# Reshaping a nanobody against a bacterial DUF4878 protein

The surface covered by this nanobody lay mostly on the strands of its target, a bacterial DUF4878 domain-containing protein. There, valine, leucine and tyrosine side chains formed a largely nonpolar patch among lysines and acidic residues.

Target sequence, possibly one domain of the protein: MAIFMNKKTLFLILAFTFLVSSCGGRLPSTTRSQHLIQHYFKKYAKKYPETIYGQNKLKKVEIENREEIRKHFVSVEAYIVLEDGNLRKIYATLEKKSLGWKFFSWEDATGL

Starting nanobody (VHH): EVQLVESGGGLVQAGGSLRLSCVASGITLSDNDTAWYRQPPGNERDWVATIVKDFTFGADSVKGRFTVSRDNAKNTLYLQMNSLEPEDTATYYCWDDSNRIWGQGTLVTVSS

Predicted complex (target, then binder):
């Protein structure tokens, strides 16, 4: 019995496996982690305007490390740079939900 | 005792270059987040650039013209300033955020 696969069927299988592999990672990408943290702190700045985050515009989030701390939870070590040069080190906890990673919690780690 | 000592300031024509140095004692610069600030005559101190671990960040006003770097063997922070403009005239300060210590400053004057 001969099994025939045409080029279109093979291409679809390869494309599907590539997409599934990309979605199945244990850690959020550096870009995704930056986006989640940036999005959270932009909202935080609006909600808490008297904090350093509310008084100074976010310039950049830089990811130093990402580490799985338990199933579906990753600790992200990051620097938050504000436009006045203020630098804060944080640990952000990200949670993997059914449709992707979400921001869960954070703590300030500046000076640690 | 922790000390930061800047040097390399001086008079330079517009379009010229200078390299500032900040020699640290009593601390290891590679362990800390350190930065350059500047204070133009009659104005507030402004952030210029920061280095932490292998990451560098700079203010928009100096983007592409100034580069912060560190020599760990000499425990020295550098600021390479290219394409200098008269508005770059200021006293430049080295800052160590971990110990919250300023240097004494070095004057840069850019003539037209």
């Amino acid at each position: 019995m001969a099994i025939f696969m045409n080029k279109k069927t093979l291409f679809l299988i390869l494309a599907f496996t590539f997409l599934v592999s990309s979605c199945g990672g244990r850690l959020p990408s550096t870009t995704r982690s930056q986006h989640l943290i940036q999005h959270y702190f932009k909202k935080y700045a609006k909600k808490y305007p008297e904090t350093i985050y509310g008084q100074n515009k976010l310039k950049k989030v830089e990811i130093e490390n990402r580490e799985e701390i338990r199933k579906h939870f990753v600790s992200v070590e990051a620097y938050i740079v504000l436009e006045d040069g203020n630098l804060r080190k944080i640990y952000a906890t990200l949670e993997k939900k059914s449709l992707g990673w979400k921001f869960f919690s954070w703590e300030d780690a500046t000076g640690l | 005792e922790v000390q930061l000592v800047e040097s390399g300031g001086g008079l330079v024509q517009a379009g010229g270059s200078l390299r500032l140095s900040c020699v640290a004692s009593g601390i290891t610069l590679s362990d800390n987040d350190t930065a350059w600030y500047r204070q133009p005559p009659g104005n507030e101190r402004d952030w210029v650039a920061t280095i932490v671990k292998d990451f560098t960040f700079g203010a928009d006003s100096v983007k592409g013209r100034f580069t912060v770097s560190r020599d760990n063997a000499k425990n020295t922070l550098y600021l390479q300033m290219n394409s200098l403009e008269p508005e770059d005239t200021a006293t430049y300060y080295c800052w160590d955020d971990s110990n919250r210590i300023w240097g004494q400053g070095t004057l840069v004057t850019v003539s037209s």

All structures and binding changes described here were predicted by a computational model, and none was measured. Positions are numbered sequentially along each chain, with no antibody numbering scheme.

The starting binder met the target with CDR2, D33 in CDR1, and the framework residues W47 and D60. Each step made one swap in the baseline, the best design up to that point, and was compared with it.

## Step 1: F to I at position 57

Swapping F to I at position 57, in CDR2, raised computed binding. The phenylalanine had lain against the target's K60, E62, V81 and L87. Isoleucine kept K60 and V81, gave up the other two and reached K59, while the binder's F55 traded target E64 for V81.

The compact side chain may have let both binder residues settle around that nonpolar valine. I57 entered the baseline.

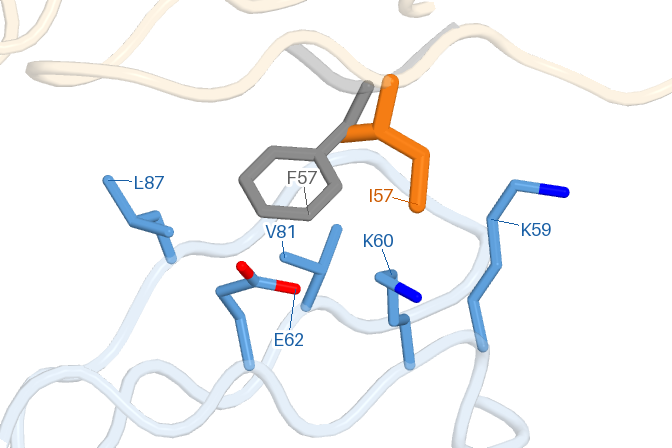
F to I at position 57, with the old side chain in gray, the new one in orange, and target K59, K60, E62, V81 and L87 in blue. The close-ups each come from a single predicted structure, whose polar contacts are dashed; the text follows the consensus of the predictions, so the two can differ.

## Step 2: G to M at position 58

The predicted effect of G to M at position 58 was negative. This CDR2 glycine had made a backbone hydrogen bond to the target's K59, whereas methionine only grazed that lysine. Glycine permits backbone shapes that other residues resist, so adding a side chain may have disturbed the geometry behind the bond. G58 stayed.

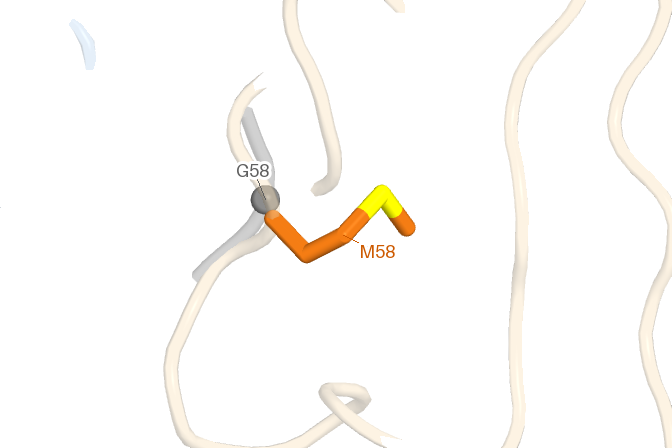
G to M at position 58, with no target residue near enough to be drawn.

## Step 3: I to M at position 57

I to M at position 57 was computed to be strongly unfavorable. Isoleucine had fitted against the target's K59, K60 and V81, but with methionine the model could not place the binder reliably. Both residues are nonpolar, which suggests that shape mattered, and a flexible, unbranched chain may have supported the loop poorly. The baseline kept I57.

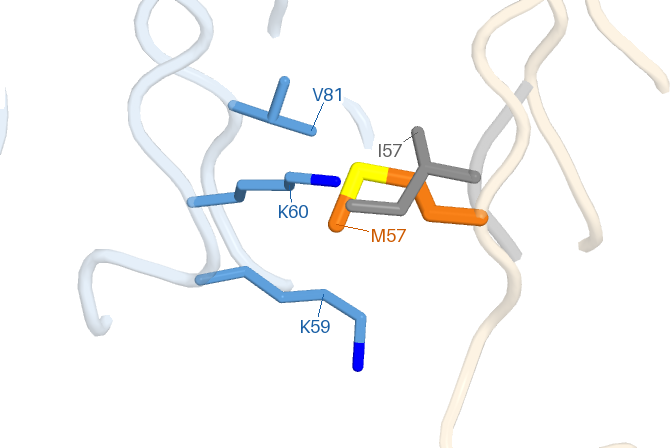
I to M at position 57, beside target K59, K60 and V81.

## Step 4: K to Y at position 53

With K to Y at position 53, computed binding fell sharply. In the baseline, this CDR2 lysine only brushed the target's E64, E77 and Y79, and the tyrosine variant had no dependable pose. Such light contacts did not explain the loss, although a positive charge near glutamates may have helped even at a distance. K53 was retained.

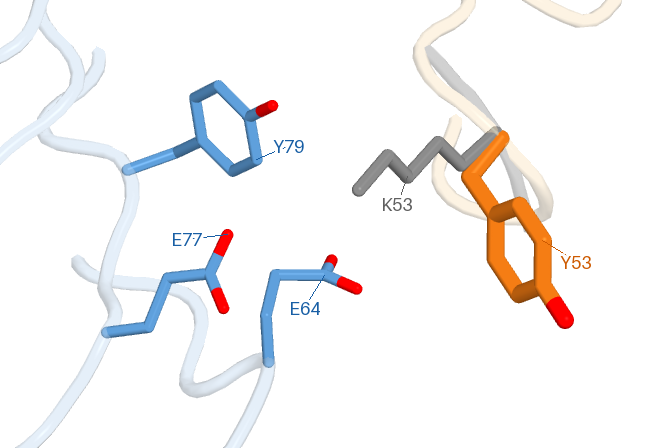
K to Y at position 53, near target E64, E77 and Y79.

## Step 5: D to V at position 33

D to V at position 33, in CDR1, had a positive predicted effect. Both side chains rested on the target's L87, but valine offered that leucine a nonpolar partner and probably avoided the cost of shielding a charge from water.

The gain came even though binder W47 lost touch with target V81, and binder V52 with target L87. V33 was carried forward alongside I57.

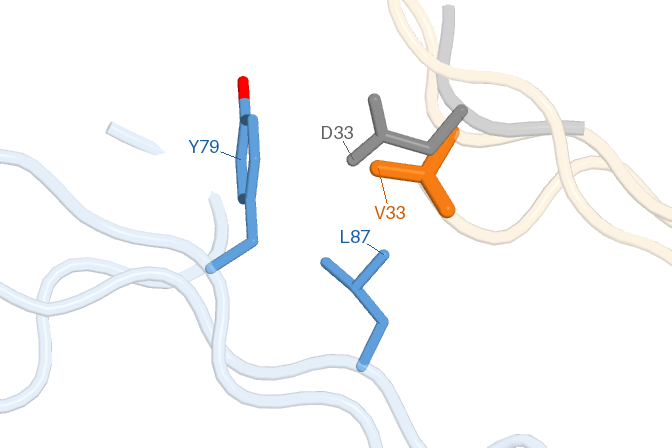
D to V at position 33, with target Y79 and L87.

## Step 6: V to F at position 33

Computed binding went down with V to F at position 33. Phenylalanine leaned on the target's L87 just as valine had, and its ring found no additional partner. The contacts gave no clear cause, but the site may have suited a small uncharged residue better than a bulky one. Valine remained.

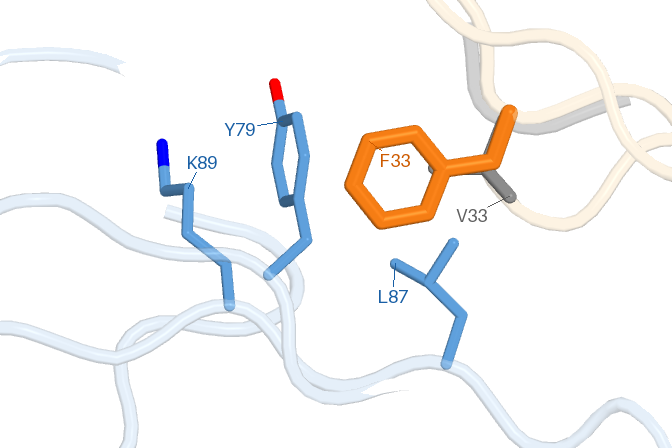
V to F at position 33, shown with target Y79, L87 and K89.

## Step 7: I to L at position 57

For I to L at position 57, the predicted effect was strongly negative. Isoleucine's fit against target K59, K60 and V81 gave way to a complex the model could not settle on. Leucine has the same atoms but branches one carbon farther from the backbone. Together with the methionine result, this suggested that isoleucine's particular shape counted for more than its size, and I57 stayed.

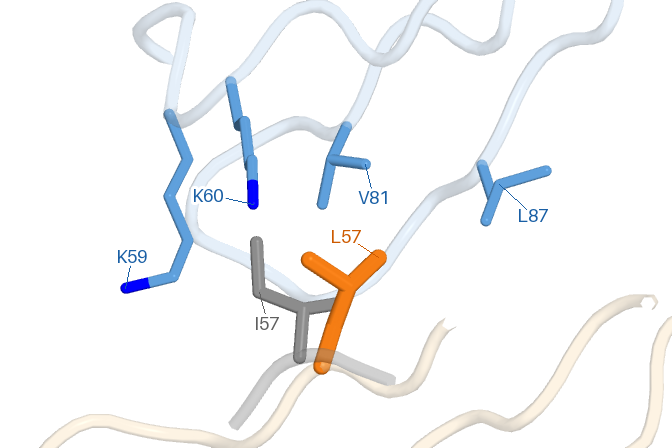
I to L at position 57, among target K59, K60, V81 and L87.

## Step 8: V to L at position 52

V to L at position 52, in CDR2, lowered computed binding greatly. Valine had touched the target's Y79, and leucine did the same, so the added carbon brought no new partner. The contacts alone could not account for a drop this large. The baseline held on to V52.

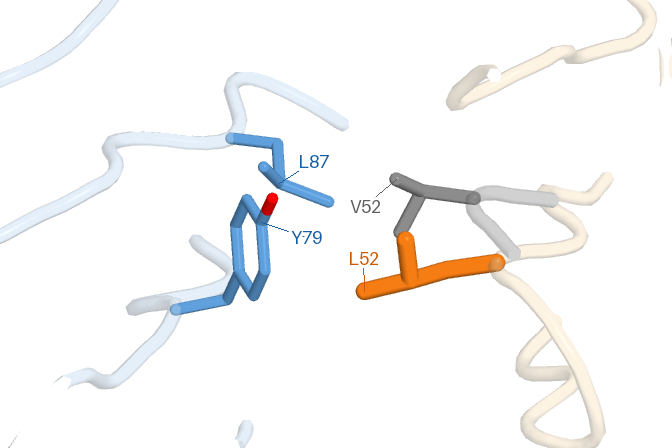
V to L at position 52, next to target Y79 and L87.

## Step 9: V to T at position 33

Computed binding was essentially unchanged by V to T at position 33. Threonine made only faint contact with the target's L87, where valine had sat firmly. The two are similar in shape, with a hydroxyl in place of a methyl group, so being small and uncharged seemed to matter more here than close nonpolar contact. With no clear gain, V33 was kept.

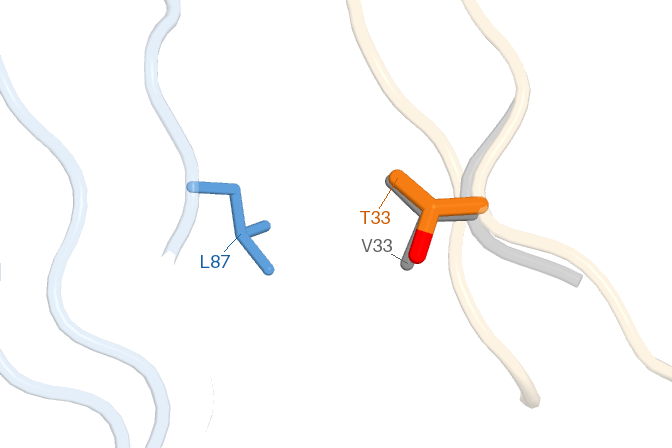
V to T at position 33, facing target L87.

## Step 10: A to D at position 59

A to D at position 59 proved highly unfavorable in the computation. The alanine, in CDR2, had scarcely reached the target's K59, and the aspartate variant yielded no trustworthy pose.

An acid near a lysine can look attractive, but the binder's D60 already formed a salt bridge with K59, and the target's E83 lay nearby. Another negative charge may have been repelled. The binder kept A59.

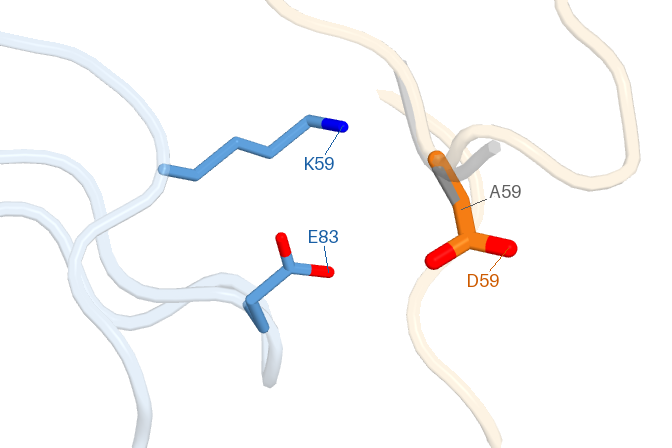
A to D at position 59, with the variant laid onto the earlier design's pose near target K59 and E83.

## Step 11: V to Y at position 52

V to Y at position 52 sent computed binding up by a large margin. Valine had reached only the target's Y79, while tyrosine spanned Y79, L87 and K89. A flat ring can cover both nonpolar side chains and the carbon stem of a lysine. Since leucine had fared badly here, reach and ring shape probably mattered more than bulk alone.

Other contacts shifted too. Binder Y37 gained a hydrogen bond to the backbone of target D84, and binder T50 gained one to the backbone of target G85 while also meeting L87. The bond from binder G58 to target K59 was lost. Y52 joined V33 and I57 in the baseline.

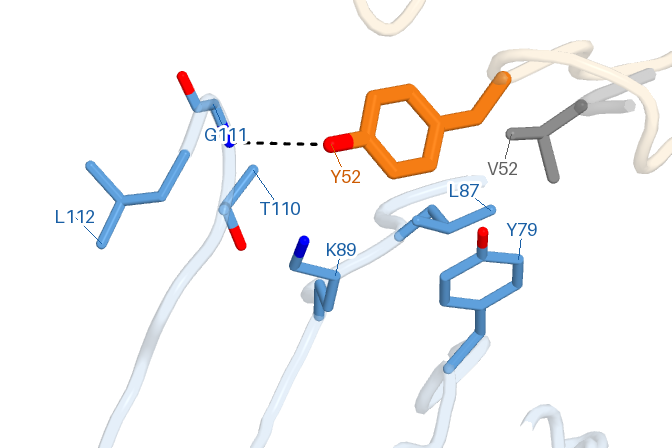
V to Y at position 52, with target Y79, L87, K89, T110, G111 and L112.

## Step 12: F to H at position 55

The predicted effect of F to H at position 55 was severely negative. By now this CDR2 phenylalanine lay across the target's K60, E62, Y79, V81 and L87. With histidine, the binder's placement became uncertain. Its smaller, more polar ring was probably a poor cover for the nonpolar center of that patch, and F55 stayed.

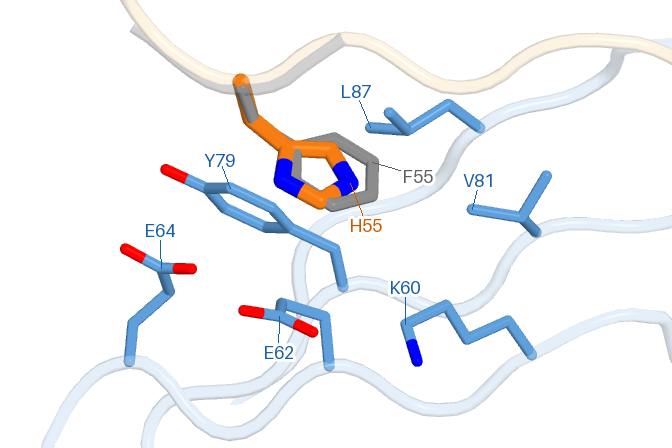
F to H at position 55, with the variant overlaid on the earlier design's pose beside target K60, E62, E64, Y79, V81 and L87.

## Step 13: F to M at position 55

F to M at position 55 also cut computed binding steeply. No reliable arrangement replaced the phenylalanine's broad contact around target Y79, V81 and L87. Methionine preserved the nonpolar character but lacked a rigid, flat face, which suggests that hydrophobicity was not enough. The swap was discarded.

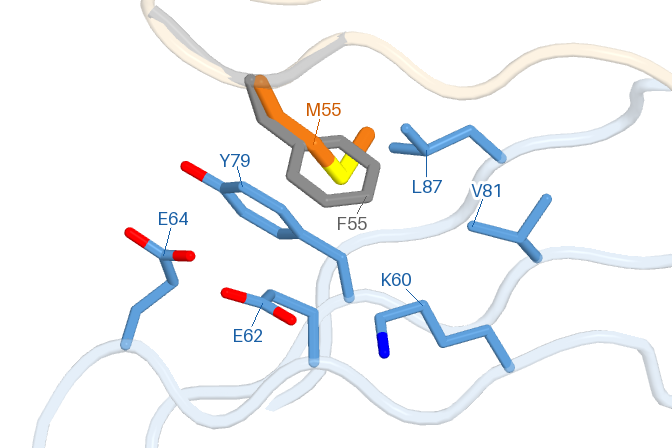
F to M at position 55, with the variant set on the earlier design's pose among target K60, E62, E64, Y79, V81 and L87.

## Step 14: F to W at position 55

Swapping F to W at position 55 was computed to be very unfavorable. Tryptophan supplied an aromatic face, yet the model found no convincing way to seat the binder. Its double ring may have been too large for the space phenylalanine occupied between target K60, E62 and the nonpolar patch. F55 remained.

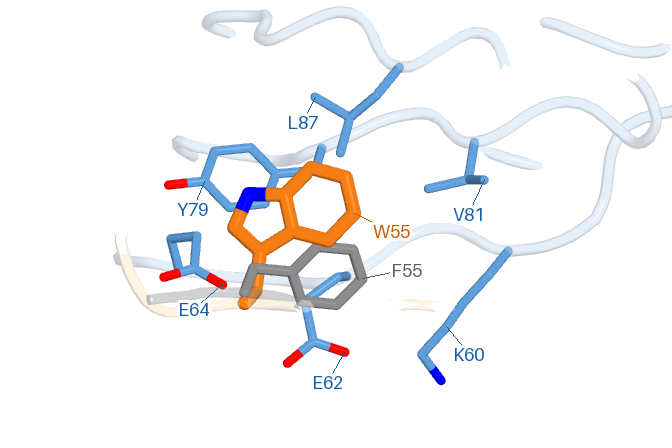
F to W at position 55, with the variant placed on the earlier design's pose by target K60, E62, E64, Y79, V81 and L87.

## Step 15: F to V at position 55

Computed binding dropped heavily with F to V at position 55, and the pose was again unresolved. Valine was probably too short to stretch from target K60 and E62 to Y79 and L87 as the ring had. Taken together, the swaps here pointed to a need for phenylalanine's combination of size, flatness and low polarity, so it was kept.

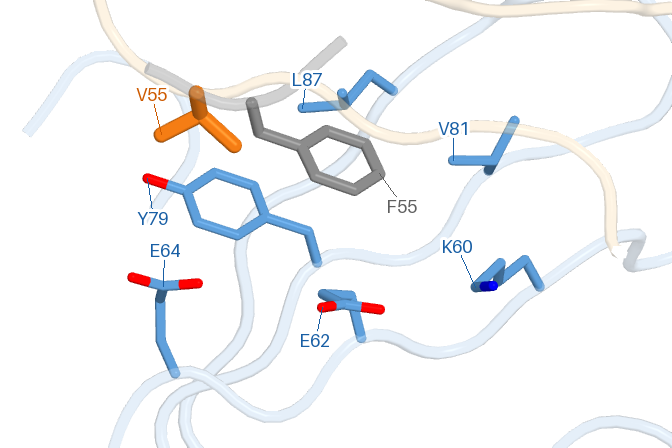
F to V at position 55, with target K60, E62, E64, Y79, V81 and L87.

## Step 16: I to L at position 57

I to L at position 57, this time with Y52 present, again had a strongly negative predicted effect. Isoleucine still rested on target K59, K60 and V81, and leucine still left the binding mode in doubt. The contacts gained with Y52 evidently did not relax the preference at this site. I57 stayed.

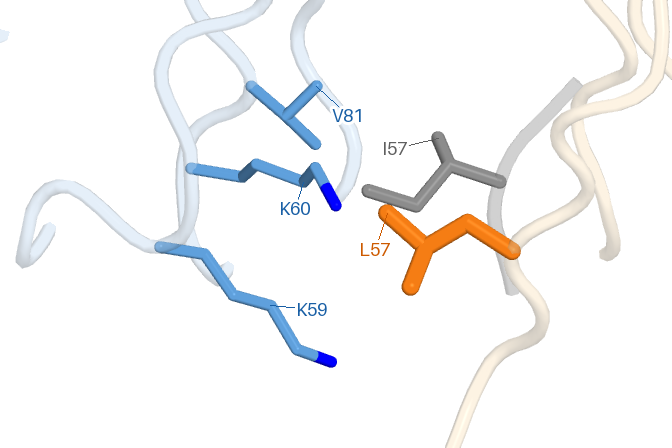
I to L at position 57, alongside target K59, K60 and V81.

## Step 17: D to E at position 97

D to E at position 97, in CDR3, was computed to be unfavorable. Aspartate formed a salt bridge with the target's R88, and glutamate preserved it, so the contacts did not reveal the cause. The longer, more flexible chain may have paid more to hold the same pairing. D97 was retained.

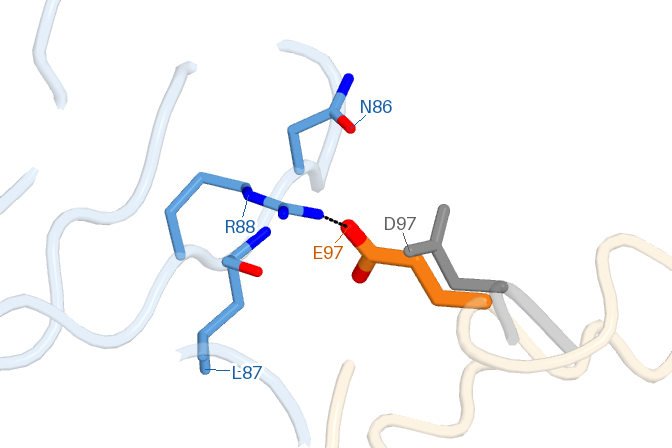
D to E at position 97, near target N86, L87 and R88.

## The resulting design

The best design carried D to V at position 33, V to Y at position 52 and F to I at position 57. Its computed binding was far above that of the starting nanobody, and its interface was predicted with confidence.

Final sequence: EVQLVESGGGLVQAGGSLRLSCVASGITLSDNVTAWYRQPPGNERDWVATIYKDFTIGADSVKGRFTVSRDNAKNTLYLQMNSLEPEDTATYYCWDDSNRIWGQGTLVTVSS

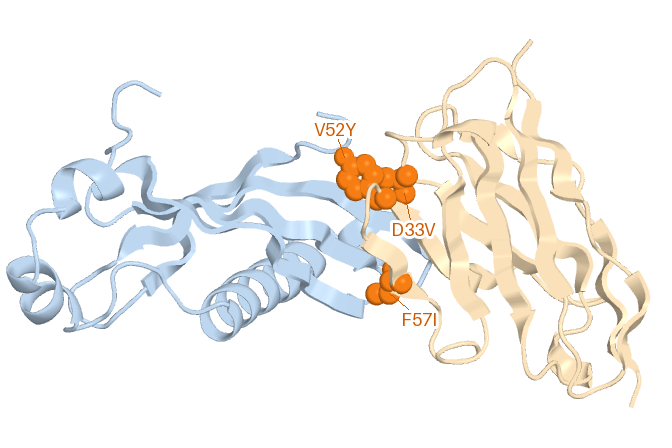
The whole final complex, with the target in pale blue, the binder in pale orange and the side chains that differ from the start as orange spheres.

## What this target wants from a binder

The predictions favored close coverage of the target's Y79, V81 and L87 by precisely shaped CDR2 side chains. That meant tyrosine at binder position 52 reaching to target K89, phenylalanine at 55 lying across the patch, and isoleucine at 57 against target V81, K59 and K60. Binder position 33, facing target L87, did best with a small uncharged residue, either valine or threonine.

Around this core, the favored design paired binder D60 with target K59 and binder D97 with target R88. The binder's Y37 and T50 hydrogen-bonded to the target backbone at D84 and G85, with binder W47 resting alongside. These supporting residues went untested, apart from D97, where the shorter acid was preferred.

The predictions argued against charge or bulk at binder position 33, an acid at 59, and replacing K53 with tyrosine or G58 with methionine. They also warned against treating similar residues as interchangeable, since leucine at 52, leucine or methionine at 57, and every substitute tried at 55 greatly reduced computed binding.